The starting design was a helical minibinder of 69 residues, modelled against a phage-related protein from Alphaproteobacteria.

Target sequence: MSPTDTPLEFVGSSKDDLSEFPVPVKVCIGFALRAAQKGKKHPDARPLKGFHGAGVVEIVSDFDGDTFRAVYTIKLKGMVYVLHAFQKKSKSGIQTPKTEIDLIKSRLKDAMALYEEAMEGSNEKASKHKEQRQRIRRPRPAKR

Starting design: EEELKELAKEFKKNGKTKKSRKKIIEKAVKLMSPDFFKDIIFDKKDPNGKKKFENAIFKFLADIYKKLQ

Here is the predicted structure of the unmutated complex.
């Protein structure tokens, strides 16, 4: 039986970036990430525009006239990946800057690669063992 | 989500005494992993870090309660 909490992984500098946010913002995001670890979606988490179907959500937290965003995954079973944390100043307009979107896209690719490696980790070792051992091991039936 | 909503209601009803506030903080911390709390939220170099964290929790719960109304 699996544990009740899914592991939390931070891609790139997302942990350091998140750590720089005001404490009230970090508290808000912390609860959202904990909900994701329990297989639940925080009511204020919304699908990130432009990532439809990819299971990428953002949580938005306002503090002192500034807007802070954390972007993370919810569809990669067994892992929660935090992709990006950034501030959007009120004078920067409403839309997320392209540079942030491009970074999120890049980190999503990284997270998916990490996820595939994690899911294939035991298979990777088994495959590597099988390829290396087919020449040199004669299996003993009693083992298996 | 539902645990946070119930805690927000508890804070609204019982969050006036020092003892009740401490208990609410303990419950809120259980809704976060200790490593997430230590690694990301709490800055021990700030002599007011604990107070800032607790006040942030109370503000968050108050904001949730307002949204429930």
């Amino acid at each position: 039986m699996s544990p009740t909490d899914t592991p939390l992984e931070f891609v790139g500098s997302s942990k350091d970036d998140l750590s720089e946010f005001p404490v009230p913002v970090k508290v808000c995001i912390g609860f959202a990430l904990r909900a994701a670890q329990k297989g639940k979606k925080h009511p204020d988490a919304r699908p990130l525009k432009g990532f439809h179907g990819a299971g990428v959500v953002e949580i938005v937290s306002d503090f002192d006239g500034d807007t802070f965003r954390a972007v993370y995954t919810i569809k990669l079973k067994g892992m929660v990946y935090v992709l990006h944390a950034f501030q959007k100043k009120s004078k920067s307009g409403i839309q997320t800057p392209k540079t942030e979107i491009d970074l999120i896209k890049s980190r999503l690719k990284d997270a998916m690669a990490l996820y595939e490696e994690a899911m294939e980790g035991s298979n990777e070792k088994a495959s590597k063992h099988k390829e290396q051992r087919q020449r040199i091991r004669r299996p003993r039936p009693a083992k298996r | 989500e539902e645990e946070l909503k119930e805690l927000a209601k508890e804070f609204k009803k019982n969050g006036k005494t020092k003892k009740s506030r401490k208990k609410i903080i303990e419950k809120a911390v259980k809704l976060m992993s200790p490593d997430f709390f230590k690694d990301i939220i709490f800055d021990k170099k700030d002599p007011n870090g604990k107070k800032k964290f607790e006040n942030a929790i109370f503000k968050f719960l108050a904001d949730i309660y307002k949204k429930l109304q």

The binder lay across a target helix bearing Val27 and Phe31, covering it with Leu4, Leu31, Met32, Ile57 and Phe60. The binder's Phe36 and Ile40 reached toward target Phe10, while its Asp39 and Lys67 formed salt bridges with target Lys15 and Asp44. All structures and binding effects described here were computed, not measured. Each trial made swaps in the parent sequence, meaning the best binder up to that point.

The first trial combined p.Met32Ala and p.Ile41Val. Met32 had touched target Val27 and Phe31, and Ile41 target Lys26 and Val27. With both swaps, predicted recognition of the target continued essentially unaltered, and the parent stayed. Both shorter side chains lost Val27, but the binder's Phe37 gained target Phe31, perhaps compensating.

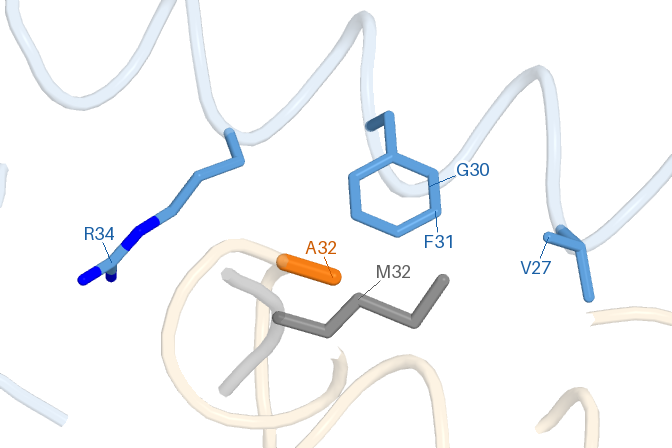
The p.Met32Ala swap beside target Val27, Gly30, Phe31 and Arg34, with the old side chain gray, the new one orange and the target's residues blue. Throughout, dashed lines are the polar contacts of just the one model drawn; the discussion ignores those that don't recur across predictions.

Trial 2 made p.Phe37Leu, in the third helix, where the phenylalanine had no steady hold on the target. The swap rendered the binder more potent in the prediction and was carried forward. Leucine made no steady contact either, so the contacts did not explain the gain.

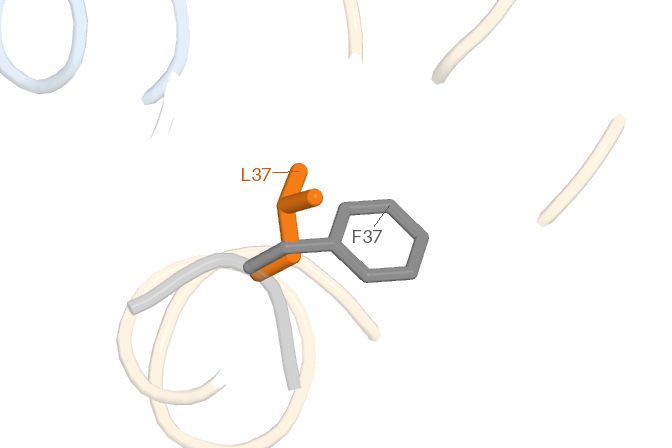
The p.Phe37Leu swap, with no target residue near enough to be drawn.

In trial 3, p.Ile57Ala shortened a fourth-helix residue that rested on target Val27 and Phe31. Following this swap, the binder was expected to bind less tightly, and isoleucine stayed. Alanine only grazed Val27, probably leaving a gap over this hydrophobic patch.

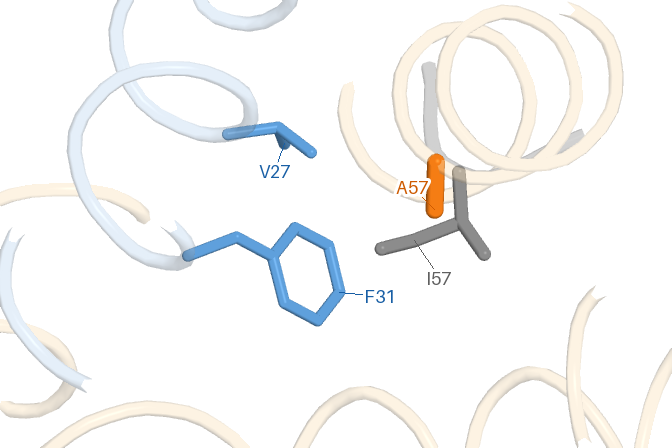
The p.Ile57Ala swap beside target Val27 and Phe31.

Next door, Ala56 nestled against target Val23, Pro24 and Val27, and trial 4 made p.Ala56Phe. Carrying it, the binder was predicted to be far weaker than the parent sequence, and the swap was dropped. No reliable pose emerged. A space that suited a methyl group likely could not take a ring.

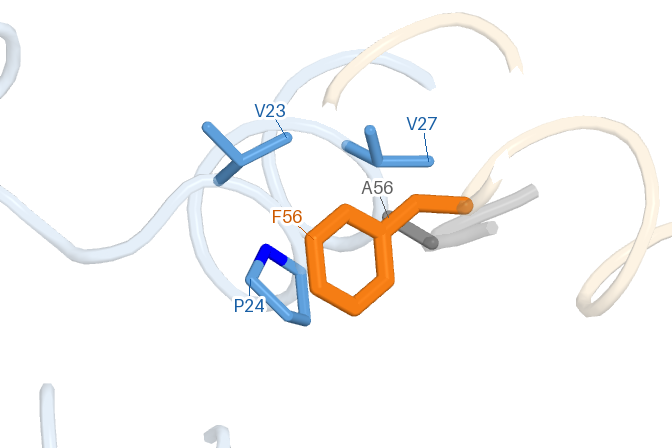
The p.Ala56Phe swap beside target Val23, Pro24 and Val27.

Trial 5 paired p.Leu31Gly with p.Ile40Leu. Leu31 had covered target Phe31, while Ile40 touched target Phe10, Lys15, Leu18 and Lys26, with a backbone hydrogen bond to the last. Modelled recognition deteriorated, and neither swap was kept. Leu40 preserved that bond but traded packing on Leu18 and Lys26 for Ser19. Gly31 scarcely reached the target, and the binder's Ile57 also lost target Phe31. Uncovering that ring was a plausible cause, though glycine can also loosen a helix.

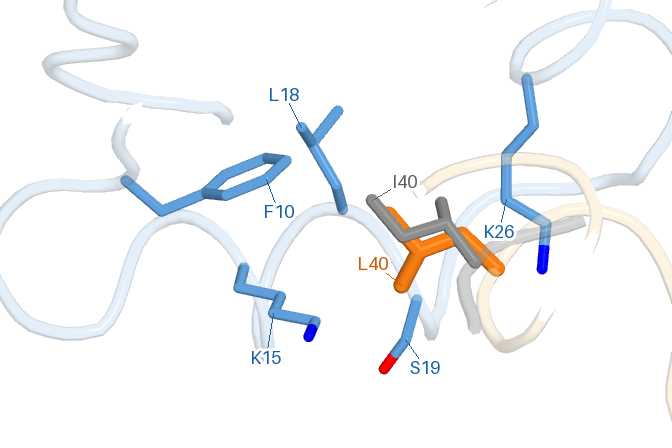
The p.Ile40Leu swap among target Phe10, Lys15, Leu18, Ser19 and Lys26.

Trial 6 took p.Ile41Val alone, at the residue lying against target Lys26 and Val27. It left the binder about as potent as the parent sequence in the prediction and was not adopted. Valine merely brushed those residues and Val23, suggesting that close packing here contributed little.

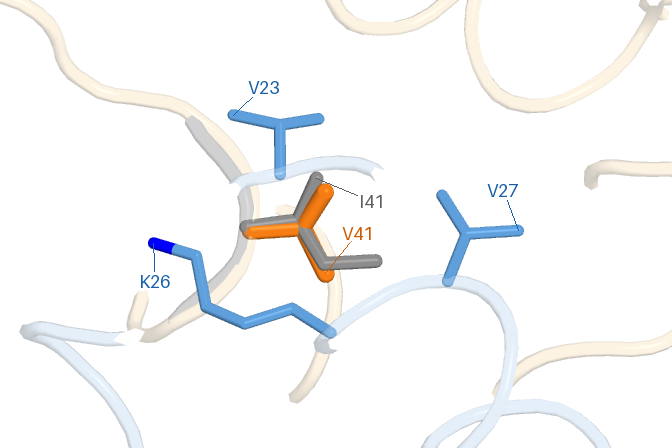
The p.Ile41Val swap beside target Val23, Lys26 and Val27.

Trial 7 brought together p.Glu1Leu, p.Lys30Gln, p.Leu31Asp and p.Ile57Met. On the target, Glu1 had touched Pro43, Lys30 had skimmed Arg34, and Leu31 and Ile57 had shared Phe31, with Ile57 also on Val27. Following these swaps, the binder was computed to bind less tightly, so the parent stayed. The pose was uncertain. A charged aspartate beside an aromatic ring may have been costly, but no swap could be singled out.

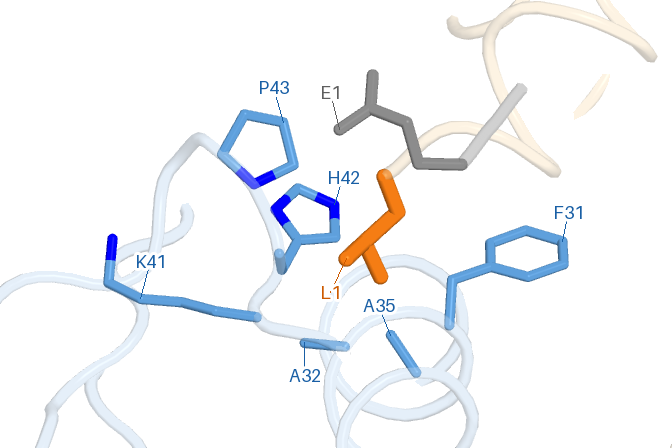
The p.Glu1Leu swap near target Phe31, Lys41, His42 and Pro43, with the variant laid onto the earlier design's pose.

Trial 8 made p.Ser33Trp, p.Asp39Trp, p.Ile40Tyr and p.Lys52Val. Ser33 had lightly met target Arg34 and Gln37, and Lys52 target Val23. Asp39 had paired with target Lys15, beside Ile40 in its site at target Phe10, Leu18 and Lys26. Carrying all four, the binder was probably far weaker, by the prediction, and they were discarded. It could not be placed with confidence. The added aromatics may have crowded the interface, and the aspartate's charge was gone too.

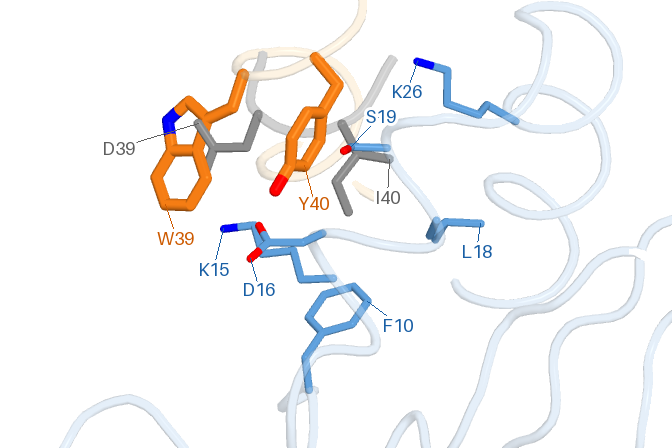
The p.Ile40Tyr and p.Asp39Trp swaps near target Phe10, Lys15, Leu18 and Lys26.

Trial 9 joined p.Phe36Trp and p.Phe60His. Phe36 had sat among target Phe10, Leu18, Ile29, Gly30 and Leu33, and Phe60 on target Val27, Cys28 and Phe31. Predicted recognition improved, and both entered the parent sequence. Trp36 kept its neighbours and added Lys26, hydrogen bonding to its backbone. His60 gave up Val27 but formed a hydrogen bond with target His42. Although the binder's Ile40 lost some packing, each new ring offered a polar group that phenylalanine lacks, and either or both may have helped.

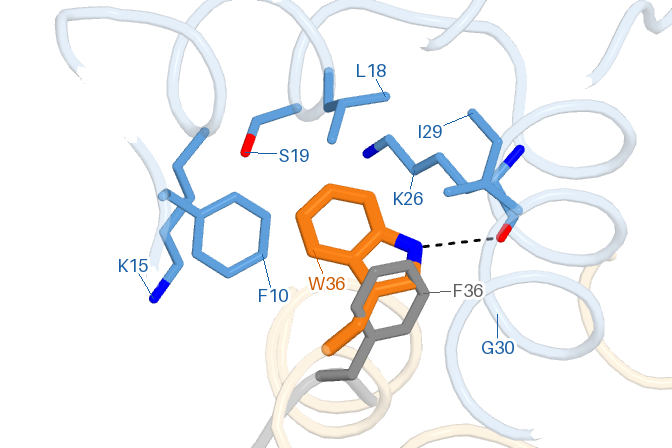
The p.Phe36Trp swap among target Phe10, Leu18, Lys26, Ile29 and Gly30.

Trial 10 comprised p.Glu1Asn, p.Ala28Glu, p.Leu31Phe and p.Ala56Gly. Glu1 had touched target Pro43, Ala28 and Leu31 target Phe31, and Ala56 target Val23, Pro24 and Val27. The set rendered the binder far less potent in the model and was dropped. The binder's new Phe31 reached further, to target Arg34 and Lys38, but Asn1 and Gly56 made only faint contact, and Glu28 put a charge against the target's Phe31. Those drawbacks may have outweighed the wider packing.

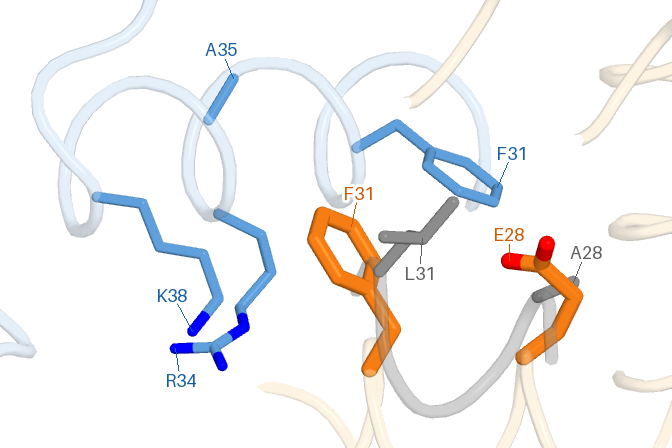
The p.Leu31Phe and p.Ala28Glu swaps beside target Phe31, Arg34, Ala35 and Lys38.

Trial 11 made p.Glu1Leu, p.Leu4Arg, p.Ala56Thr and p.Lys67Gln. The old residues had met, respectively, target Pro43, Phe31, the patch around Pro24, and Asp44. Following these swaps, the binder was expected to hold the target less tightly, and the parent stayed. The pose shifted, and Arg4 formed a salt bridge with Asp44 while Gln67 let go of it. Leu1 lost Pro43, and Thr56 retained only Val23, possibly because its branched side chain fitted poorly.

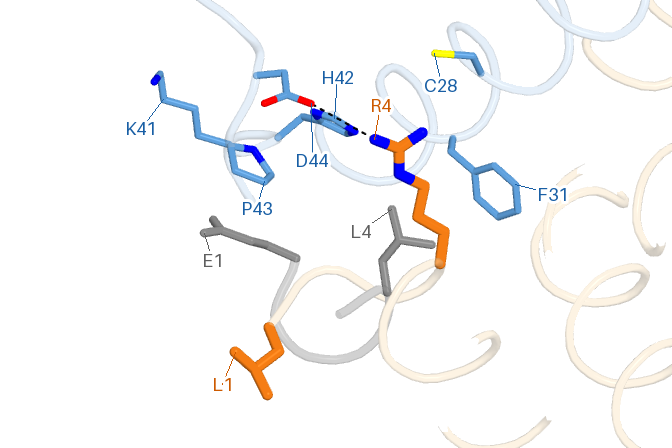
The p.Leu4Arg and p.Glu1Leu swaps near target Phe31, His42, Pro43 and Asp44.

Trial 12 combined p.Leu4Ala, p.Leu31Phe, p.Met32Leu and p.Lys67Arg. Leu4, Leu31 and Met32 had all touched target Phe31, with Met32 also on Val27 and Gly30, and Lys67 had paired with target Asp44. Carrying these swaps, the binder was predicted to be far stronger, and all four were kept.

The pose shifted here too. Ala4 and Leu32 still met the target's Phe31. The binder's Phe31 lay against that ring and target Arg34 and Lys38, with a backbone hydrogen bond to Arg34. Arg67 added packing to the salt bridge, and the binder's Glu2 settled against target Ala35, Lys40 and His42. This broader fit may explain the gain, but p.Leu31Phe had made the same contacts in trial 10, so it could not take the credit alone.

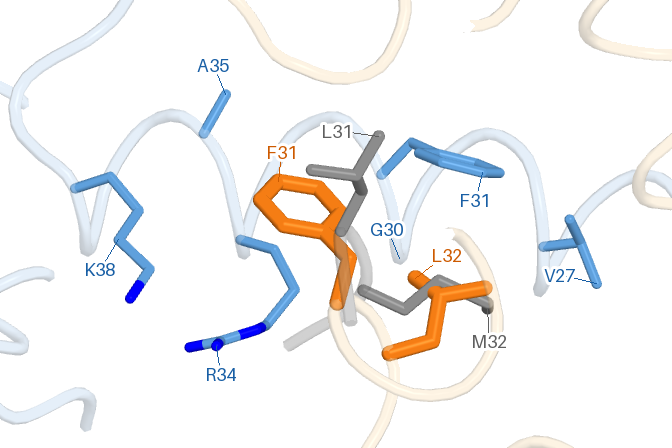
The p.Leu31Phe and p.Met32Leu swaps beside target Val27, Gly30, Phe31, Arg34 and Lys38.

Trial 13 paired p.Ala56Met with p.His60Asn. Ala56 had faced target Val23, Pro24 and Val27, while His60 touched target Cys28 and Phe31 and hydrogen bonded to His42. Computed recognition deteriorated sharply, and both were set aside. No dependable pose was found. Methionine may have overfilled the space, as phenylalanine seemed to, and asparagine offered no ring for packing.

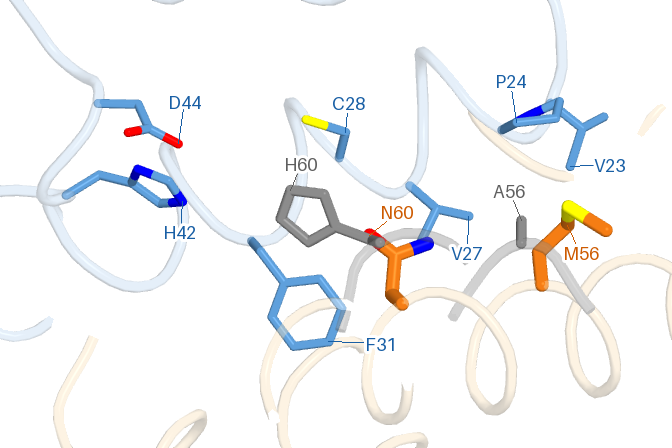
The p.His60Asn and p.Ala56Met swaps near target Val23, Pro24, Val27, Cys28, Phe31 and His42.

Trial 14 made p.Glu2Asp, p.Phe31Ile, p.Ala56Tyr and p.Lys59Leu. Glu2 had touched target Ala35, Lys40, His42 and Pro43, and the binder's Phe31 target Phe31, Arg34 and Lys38. Ala56 had occupied its usual site, and Lys59 had grazed target Asp62. The swaps rendered the binder far less potent in the prediction and were not kept. Asp2 held only Pro43, Ile31 lost Lys38, Tyr56 lost Val27, and Leu59 made no steady contact. Bulk at position 56 was again a suspect, alongside the shorter reach at 2 and 31.

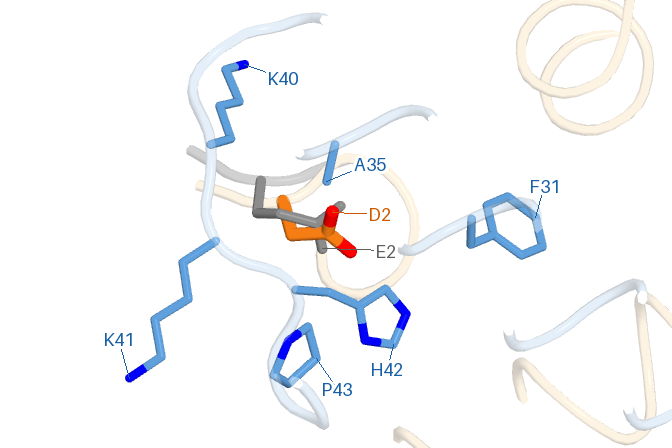
The p.Glu2Asp swap near target Ala35, Lys40, His42 and Pro43.

Trial 15 restored earlier residues with p.Phe31Leu, p.Leu37Phe and p.Arg67Lys, and added p.Glu54Ala. The binder's Phe31 had spanned target Phe31, Arg34 and Lys38, Leu37 by now touched target Gly30 and Arg34, and Arg67 held target Asp44. Glu54 had no steady partner. Following these swaps, the binder was modelled to bind far less tightly, and the parent stayed. Leu31 kept only its backbone hydrogen bond, Phe37 traded Arg34 for Val27, Lys67 kept only the salt bridge, and Ala54 remained out of contact. The binder's Glu2 also lost contacts, so the cost was probably shared.

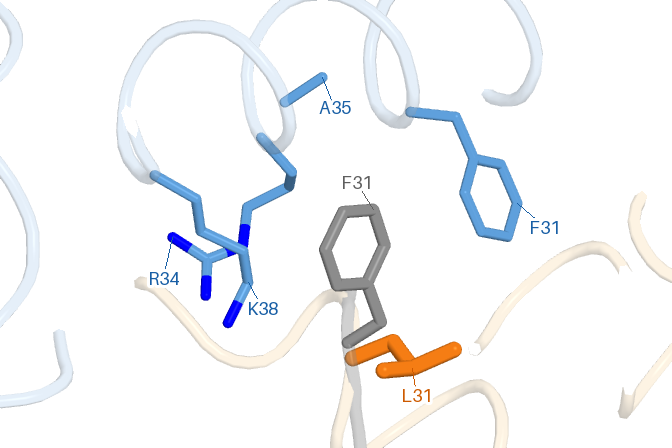
The p.Phe31Leu swap beside target Phe31, Arg34, Ala35 and Lys38.

Trial 16 introduced p.Glu1Lys and p.Pro34Lys. Glu1 had only skimmed target Lys40, while Pro34, in a loop, rested on target Met1 and Arg34. Carrying both, the binder was predicted to be weaker than the parent sequence, and neither was kept. Lys1 still just skimmed Lys40. Lys34 formed a salt bridge with target Asp5 but brought its positive charge close to Arg34. That repulsion, or the loss of proline's rigidity, may have outweighed the new pairing.

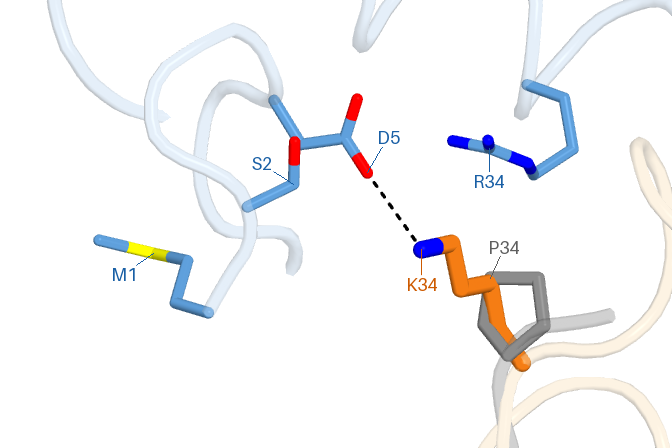
The p.Pro34Lys swap near target Met1, Ser2, Asp5 and Arg34.

Trial 17 coupled p.Phe31Tyr, at the ring lying on target Phe31, Arg34 and Lys38, with p.Arg67Leu, at the partner of target Asp44. Expected recognition deteriorated, and the parent stayed. Tyr31 preserved the contacts and added a hydrogen bond to the backbone of target Ala35. Leu67 touched target Pro43 and Asp44 but could form no salt bridge, and the binder's Glu2 lost most of its packing. Either loss could have been responsible.

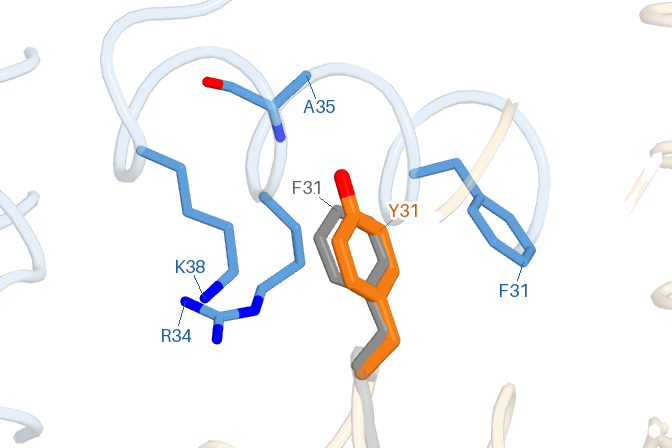
The p.Phe31Tyr swap beside target Phe31, Arg34, Ala35 and Lys38.

In trial 18, p.Lys5Gln altered a first-helix residue that just reached target Pro43. It left the binder about equally potent in the prediction and was not adopted. Glutamine made the same glancing contact, suggesting that the charge here mattered little.

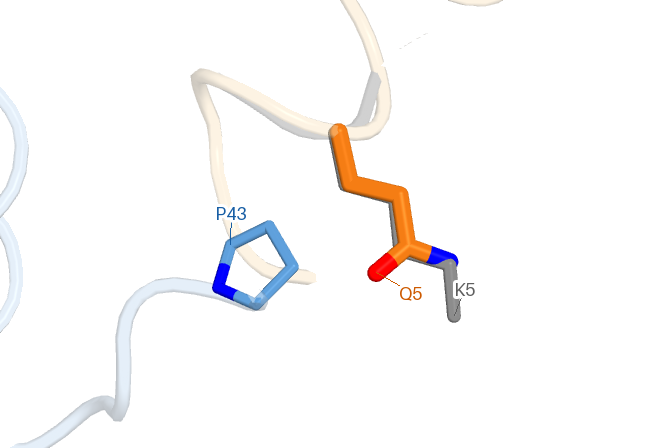
The p.Lys5Gln swap beside target Pro43.

Trial 19 made p.Glu2Met, where the glutamate had lain against target Ala35, Lys40, His42 and Pro43. Following this swap, the binder was predicted to bind less tightly, and glutamate stayed. Methionine found no steady contact. An acidic side chain probably suited this lysine- and histidine-bearing loop better, although no salt bridge had been seen.

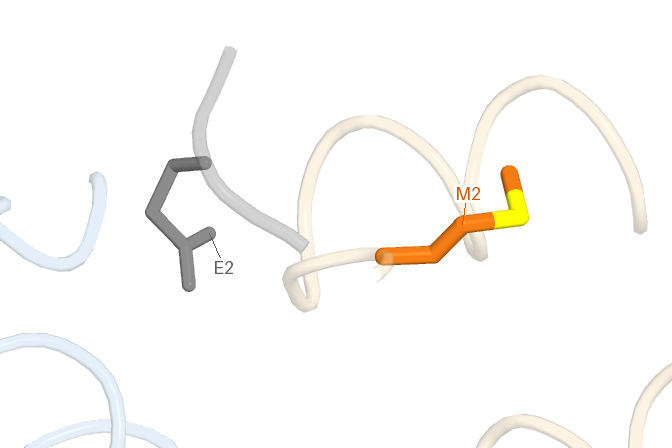
The p.Glu2Met swap, with the old binder laid onto the new pose and no target residue near enough to be drawn.

The best design overall came from trial 12 and carried p.Leu4Ala, p.Leu31Phe, p.Met32Leu, p.Phe36Trp, p.Phe37Leu, p.Phe60His and p.Lys67Arg. It was predicted to bind far better than the starting design, with a confidently modelled interface.

Final design: EEEAKELAKEFKKNGKTKKSRKKIIEKAVKFLSPDWLKDIIFDKKDPNGKKKFENAIFKHLADIYKRLQ

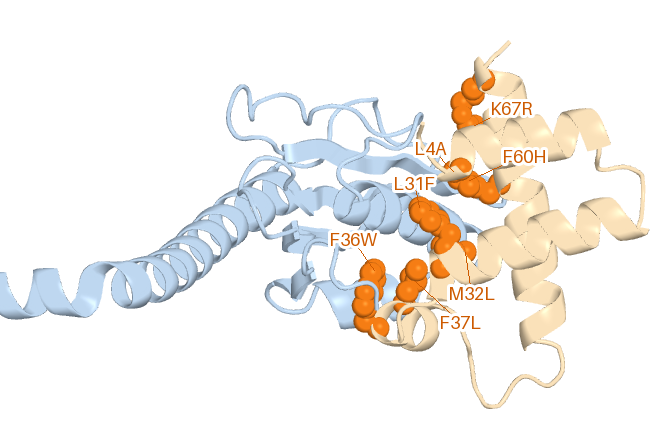
The whole final complex, with the target pale blue, the binder pale orange and the side chains that differ from the start shown as orange spheres.

For this target, the predictions favored hydrophobic cover over its Val27 and Phe31, supplied by the binder's Phe31, Leu32, Ile57 and the ring of His60. Binder position 56 did best as alanine, since every variant with glycine or a larger residue fared worse, though only phenylalanine was tested alone. Near target Phe10, the favored arrangement was Trp36 with Ile40, and leucine was preferred to phenylalanine at binder position 37.

Along the target loop from Lys40 to Asp44, the predictions favored polar partners: glutamate at binder position 2, histidine at 60 to bond with target His42, and arginine at 67 to pair with target Asp44. Several of these arrived in groups, so their individual worth remained uncertain. Binder positions 5 and 41 tolerated conservative swaps. The predictions argued against bulk at 56, shortening Ile57 and making Glu2 hydrophobic, and more tentatively against placing an acid on the target's Phe31 or a positive charge beside its Arg34.